A lone histidine sits on a helix of this target, a toxin-antitoxin system antitoxin subunit from the Bacteroidota/Chlorobiota group, with hydrophobic and acidic side chains nearby. The binder that faces it is a nanobody. All structures here are predicted, and every verdict on binding is computed from them rather than measured.

Target sequence: MSNGILINMFMDINESLDLIQKRFSKISSYSDFIINEDGLEKLDSISMRLQVIGETLKKISNSSPYFLEKYDEIEWKKIIGLRDIISHNYFDIDAEIIFDICENHIPNLSKAVSKILSEIKE

Starting nanobody: QVQLVEYGGGSVQAGGYLRLSCVASGSTIRGYTMGWYRQAPGKERELVASIDVLDFEKYADSVKGRFTISRDNAKNTVYLQMNSLKPEDTAVYYCAAWRGSRPDLAYWGQGTQVTVSS

A model of the two together, with the target as the first chain:
Amino acid sequence: MSNGILINMFMDINESLDLIQKRFSKISSYSDFIINEDGLEKLDSISMRLQVIGETLKKISNSSPYFLEKYDEIEWKKIIGLRDIISHNYFDIDAEIIFDICENHIPNLSKAVSKILSEIKE
Amino acid sequence: QVQLVEYGGGSVQAGGYLRLSCVASGSTIRGYTMGWYRQAPGKERELVASIDVLDFEKYADSVKGRFTISRDNAKNTVYLQMNSLKPEDTAVYYCAAWRGSRPDLAYWGQGTQVTVSS
């Protein structure tokens, strides 16, 4: 994979992470996702962006299998598992799961992606 | 509702190993954080290991490097591999399942005895 394509893929991930954090900034508990239409729209938006991040990271892992190994502070195979959390075969996007991911995993991932972008743009 | 049943408990000598399994029914474990707790006589139940929906693992300090939690969503089962067992690991081990950051709302198994003799 060329360096330019790799940069663009990480920029896309970073934009999705920024959108997730912006949408999540007004969510204090999982119930804020389900109490009204505004919360449900945020849940749907965040869930789609989490899936896009997982899919994009899987593409990077397949195309540049050693690149992610350089950034071992993140367990990339586990983050790629975001692809599997959101199932189109079920009615339920699980607000508790999405809240947990946003609260406990997204900030560290965002920091790592920012670091990667600063280093590969040198 | 989730029902949990633990298997694999027993007696071993210090330095030995055991593998516990916890088979779930009633619902898939895919959306749950799964955990192993233990309770020795006269002590409070303590978290030993947990694995969240993204398979991130947490361990009590007393078991780090010796115990490994894993899950198999296709078999609806969570495992605890216990290596280098010590007499202080003697306890009843309980499987638990909870959503998000709410272990206070966990479903519990009935427990399985692990006894480690010196």

Numbering runs sequentially along each chain, without an antibody scheme. Each variant mutates the working design, the best nanobody so far.

Leu54 in the binder's CDR2 rests against the target's Leu82 and His105. Which way does Leu54→Met move predicted binding?

Prediction: Upward, and this variant becomes the working design. Methionine keeps both contacts and adds the target's Ile79 and Ile101, probably because its flexible chain reaches further into the hydrophobic patch.

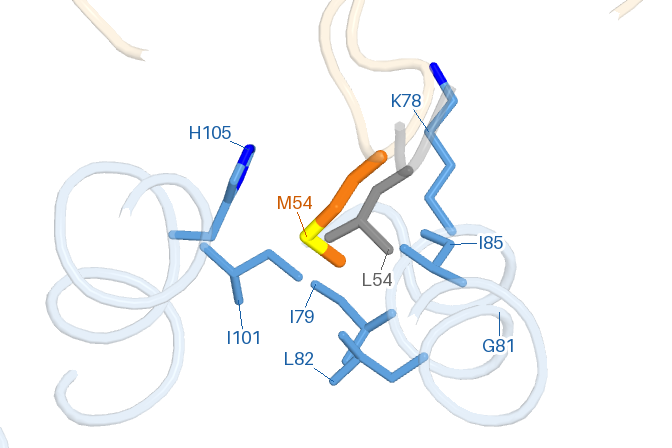
Leu54→Met near the target's Ile79, Leu82, Ile101 and His105, with the old side chain gray, the new one orange and target residues blue. Dashes in these pictures mark polar contacts in a single prediction; some don't hold up in repeat predictions, and the text doesn't count them.

Gly100 in CDR3 only grazes the target's Asp100. Does Gly100→Arg give better predicted affinity than the working design has?

Prediction: Yes, and the mutation is kept. Arginine forms a salt bridge with the target's Asp100 and lies against its Asn104. The new charge pair seems to outweigh a lost hydrogen bond from binder Ser101 to Asn104.

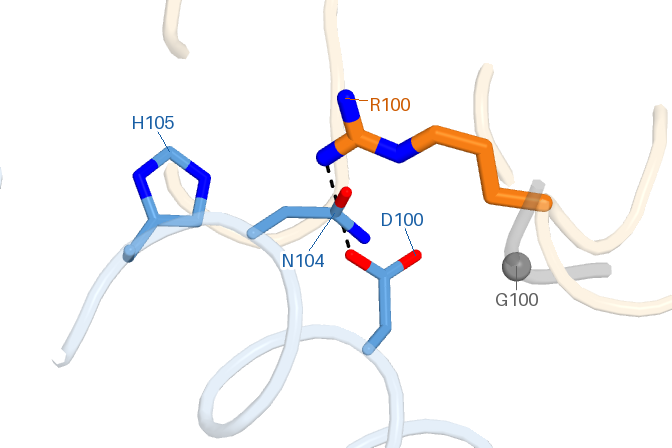
Gly100→Arg beside the target's Asp100, Asn104 and His105.

Phe56 in CDR2 lies against the target's Glu75, Lys78 and His105. Does Phe56→Pro make the modelled binder less effective?

Prediction: Yes, much less. Proline touches only Glu75, the nanobody shifts, and binder Asp52 loses its hydrogen bond to His105. Removing the aromatic ring and constraining the backbone may both unsettle the loop.

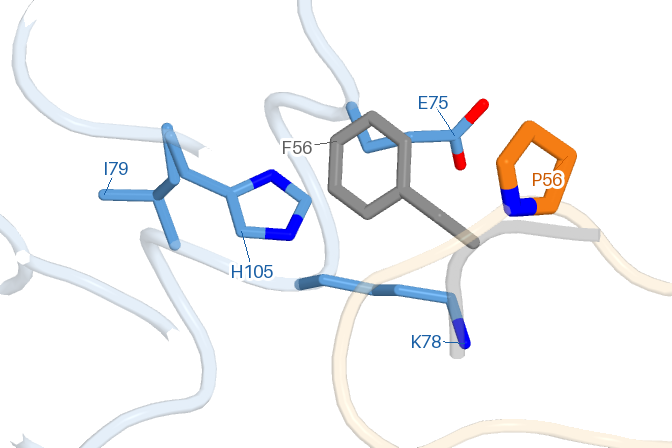
Phe56→Pro with the target's Glu75, Lys78, Ile79 and His105.

Asp52 in CDR2 hydrogen-bonds to the target's His105 but sits near the like charge of its Asp100. How does predicted binding respond to Asp52→Trp?

Prediction: It deteriorates sharply, and no reliable complex emerges. Tryptophan removes the repulsion, but it presumably forfeits the hydrogen bond and crowds the site.

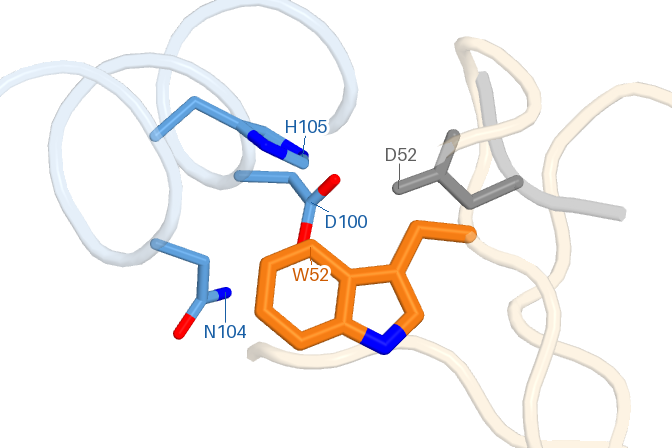
Asp52→Trp near the target's Asp100, Asn104 and His105.

Arg99 in CDR3 forms a salt bridge with the target's Asp94 and touches its Glu96, while binder Phe56 covers Glu75, Lys78 and His105. Do Phe56→Trp and Arg99→Lys together raise predicted affinity?

Prediction: No, it is far poorer, with no dependable placement of the nanobody. The larger ring, the shorter basic side chain or both could be responsible.

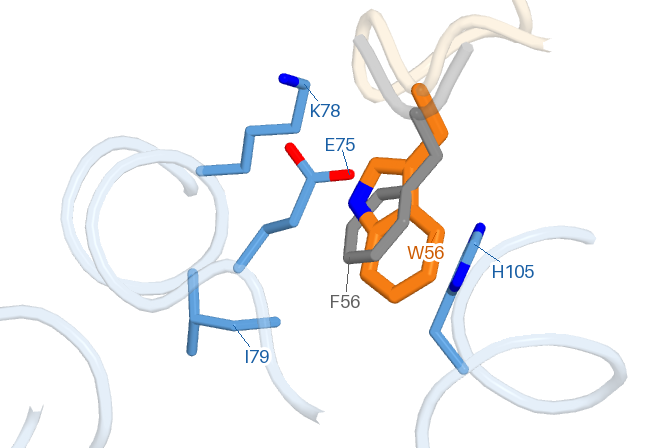
Phe56→Trp, one of the two mutations, with the target's Glu75, Lys78, Ile79 and His105.

Is the binder expected to be less effective with Arg99→Asp alone, at the position that pairs with the target's Asp94?

Prediction: Yes, far less, and its position on the target becomes uncertain. A carboxylate facing Asp94 and Glu96 likely turns attraction into repulsion.

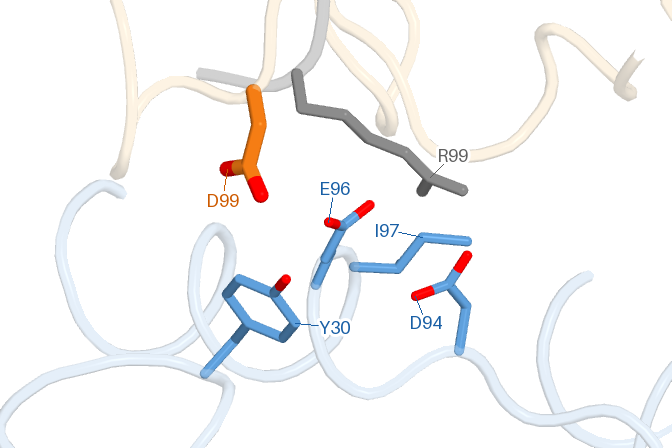
Arg99→Asp near the target's Asp94 and Glu96.

Arg30 in CDR1 hydrogen-bonds to the backbone of the target's Ile85 and leans on its His88. In which direction does Arg30→Glu take predicted binding?

Prediction: Steeply downward. Glutamate loses both contacts and only brushes the target's Ile97. It cannot donate a hydrogen bond as arginine does, and the target's nearby Asp84 may repel it.

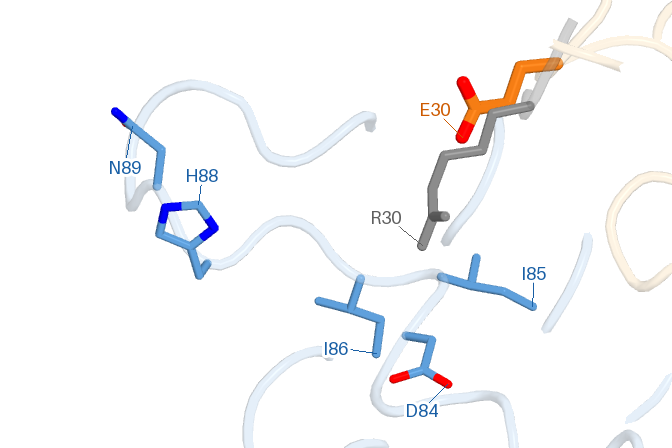
Arg30→Glu beside the target's Asp84, Ile85 and His88.

Arg102 in CDR3 rests on the target's Tyr30. Does Arg102→Tyr give better modelled affinity?

Prediction: No, much poorer, and the complex cannot be modelled with confidence. A rigid ring may fit badly here, and it gives up a positive charge near the target's Glu96.

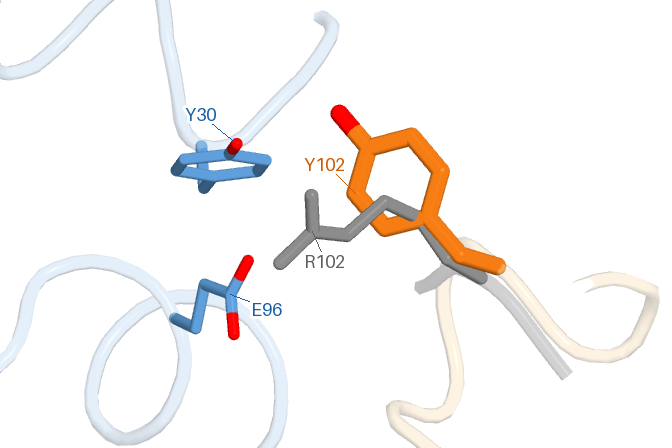
Arg102→Tyr with the target's Tyr30 and Glu96.

Asp55 in CDR2 makes a backbone hydrogen bond to the target's Lys78, and binder Arg99 engages Asp94 and Glu96. Do Asp55→Asn and Arg99→Lys together make the predicted binder less effective?

Prediction: Yes, by a wide margin. Yet Asn55 keeps the hydrogen bond, and Lys99 forms salt bridges with both Asp94 and Glu96. The contacts do not explain the drop, and neither mutation can be singled out.

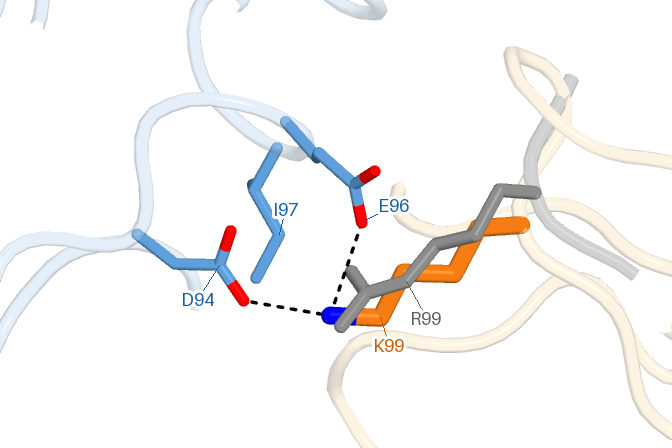
Arg99→Lys, one of the two mutations, with the target's Asp94, Glu96 and Ile97.

In CDR2, Val53 touches the target's Asp100, and Met54 meets its Ile79, Leu82, Ile101 and His105. Which way do Val53→Ile and Met54→Leu together move predicted binding?

Prediction: Upward, and both mutations enter the working design. Ile53 reaches the target's Ile97, Asp100 and Ile101, while Leu54 contacts Leu82, Ile85 and His105. Binder Ser101 and Arg102 also settle against the target's Glu96. Since methionine beat leucine beside Val53, the larger isoleucine may change what position 54 needs to fill, but it is never tested alone.

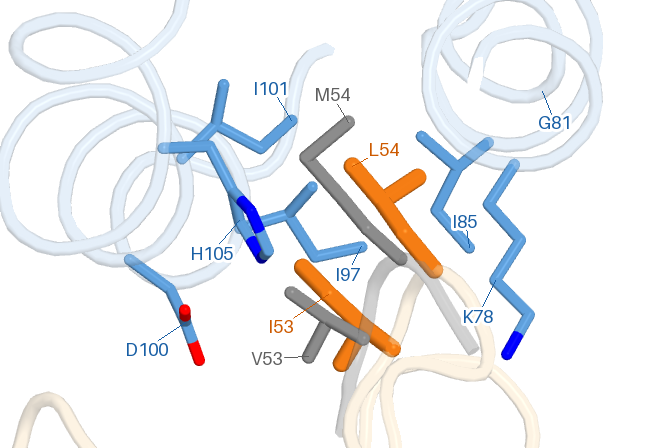
Val53→Ile and Met54→Leu among the target's Ile85, Ile97, Asp100, Ile101 and His105.

In CDR3, Arg99 now pairs with the target's Asp94 and Glu96, while Ser101 touches its Tyr30 and hydrogen-bonds to Glu96. Do Arg99→Lys and Ser101→Ile together improve predicted affinity?

Prediction: No, it is far poorer, and no trustworthy arrangement is found. Isoleucine lacks serine's hydroxyl, and lysine offers fewer hydrogen-bond donors than arginine, so either could disturb the contacts around Glu96.

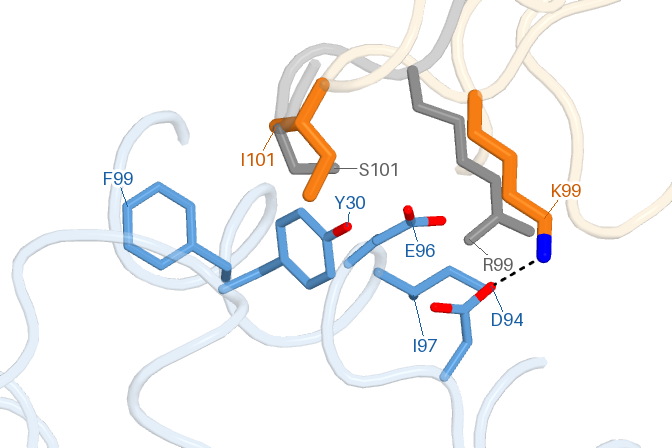
Arg99→Lys and Ser101→Ile near the target's Tyr30, Asp94 and Glu96.

Binder Leu54 sits against the target's Leu82, Ile85 and His105. Does Leu54→Val render the modelled binder less effective?

Prediction: Yes, far less, leaving no credible binding position. Valine is hydrophobic too, but is probably too short to fill the space that leucine and methionine reach.

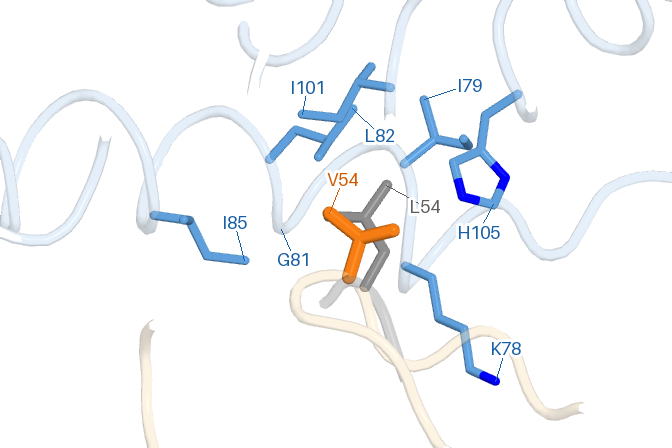
Leu54→Val among the target's Ile79, Leu82, Ile85, Ile101 and His105.

Binder Arg99 and Ser101 share the target's Glu96, with the arginine also bridging to Asp94. What do Arg99→Asn and Ser101→Asn together do to predicted binding?

Prediction: It falls steeply, and the placement becomes unreliable. A neutral amide cannot replace the salt bridges, though the extra bulk at position 101 may also contribute.

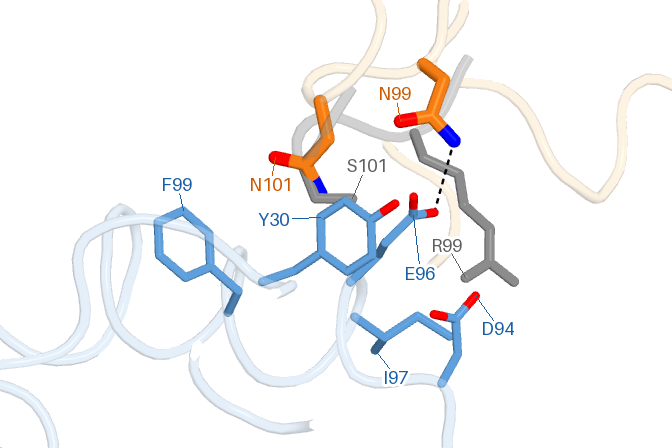
Arg99→Asn and Ser101→Asn with the target's Tyr30, Asp94 and Glu96.

Binder Arg102 now forms a salt bridge with the target's Glu96 as well as resting on its Tyr30. Does Arg102→Met yield better predicted affinity?

Prediction: No, poorer, though the loss is milder than with tyrosine. Methionine stays on Tyr30 but loses Glu96. A flexible chain seems to preserve the fit without making up for the missing charge.

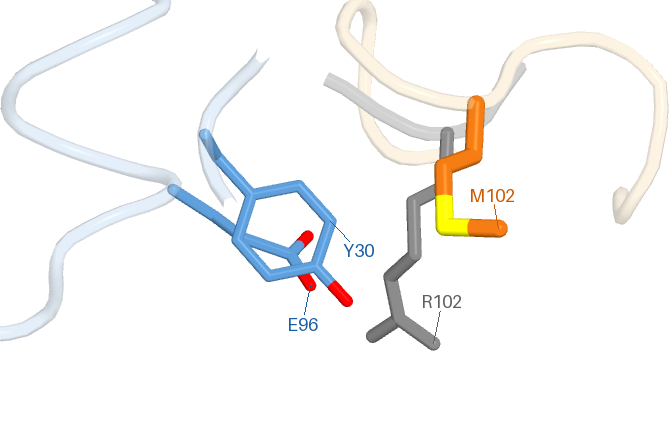
Arg102→Met beside the target's Tyr30 and Glu96.

Binder Arg100 pairs with the target's Asp100 and touches its Asn104. Is Arg100→Pro predicted to make the binder less effective?

Prediction: Yes, much less. Proline still touches Asp100 but loses the salt bridge and the contact with Asn104. Its ring may also distort CDR3.

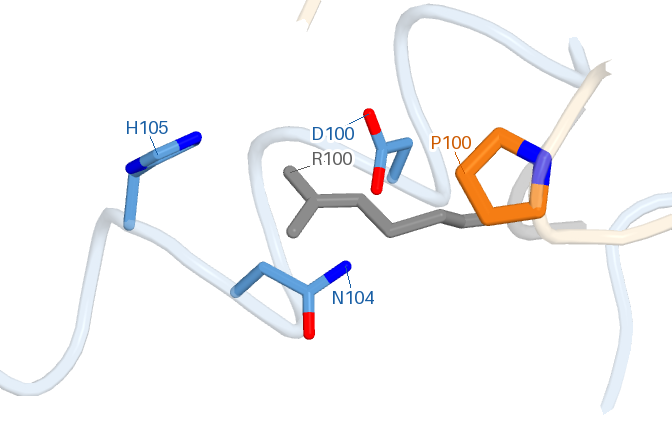
Arg100→Pro near the target's Asp100, Asn104 and His105.

Where binder Arg102 meets the target's Tyr30 and Glu96, which way does Arg102→Phe send predicted binding?

Prediction: Sharply downward, with no convincing complex. Both aromatic replacements fare worse than methionine, which suggests that ring shape adds a penalty to the loss of charge.

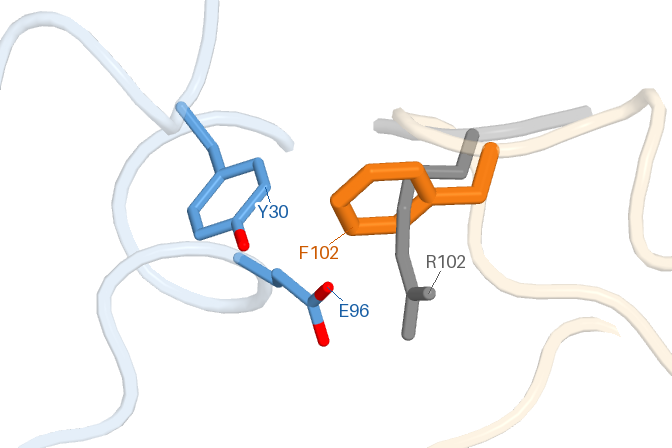
Arg102→Phe with the target's Tyr30 and Glu96.

Binder Arg100 lies along the target's Asp100 and Asn104. Does Arg100→Leu give better computed affinity?

Prediction: No, far poorer. Leucine touches both residues but makes no salt bridge. Taken with glycine and proline, this points to charge as arginine's main contribution.

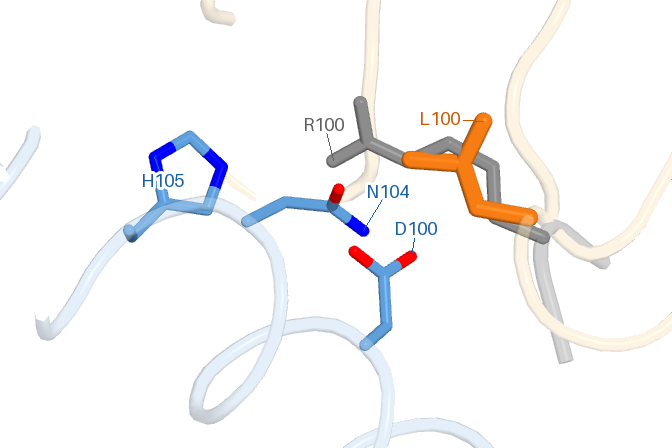
Arg100→Leu beside the target's Asp100, Asn104 and His105.

The best design overall carries Val53→Ile and Gly100→Arg, with position 54 back at leucine. Its interface is modelled with confidence, and it is predicted to bind far better than the starting nanobody.

Final sequence: QVQLVEYGGGSVQAGGYLRLSCVASGSTIRGYTMGWYRQAPGKERELVASIDILDFEKYADSVKGRFTISRDNAKNTVYLQMNSLKPEDTAVYYCAAWRRSRPDLAYWGQGTQVTVSS

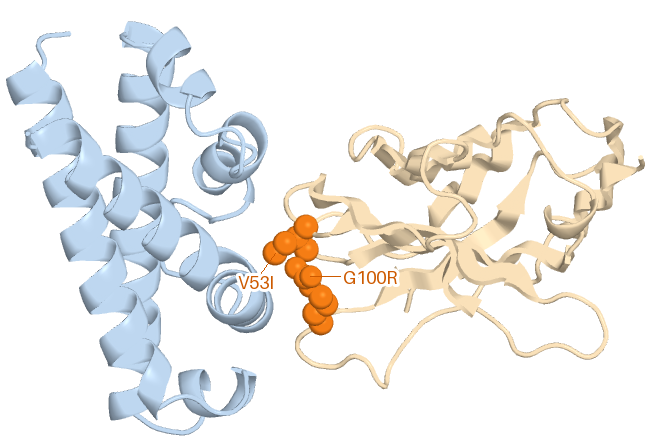
The final complex, with the target pale blue, the binder pale orange and the side chains that differ from the start as orange spheres.

The predictions favor a binder that serves two kinds of surface. The target's hydrophobic patch of Ile79, Leu82, Ile85, Ile97 and Ile101 suits aliphatic side chains with enough reach, best supplied here by Ile53 with Leu54. Beside them, binder Phe56 and Asp52 hold the target's His105, and binder Asp55 and Glu57 engage its Lys78. The target's acidic Asp94, Glu96 and Asp100 call for arginines at binder positions 99, 100 and 102, with a small, polar Ser101 among them. Binder Arg30 adds a hydrogen bond to the target's backbone.

The predictions disfavor acids at binder positions 30 and 99, uncharged residues at 100 and 102 (especially rings at 102), tryptophan at 52, valine at 54 and proline at 56. Every variant with Lys99 also fares badly, though each carries a second mutation, so arginine is the safer choice there.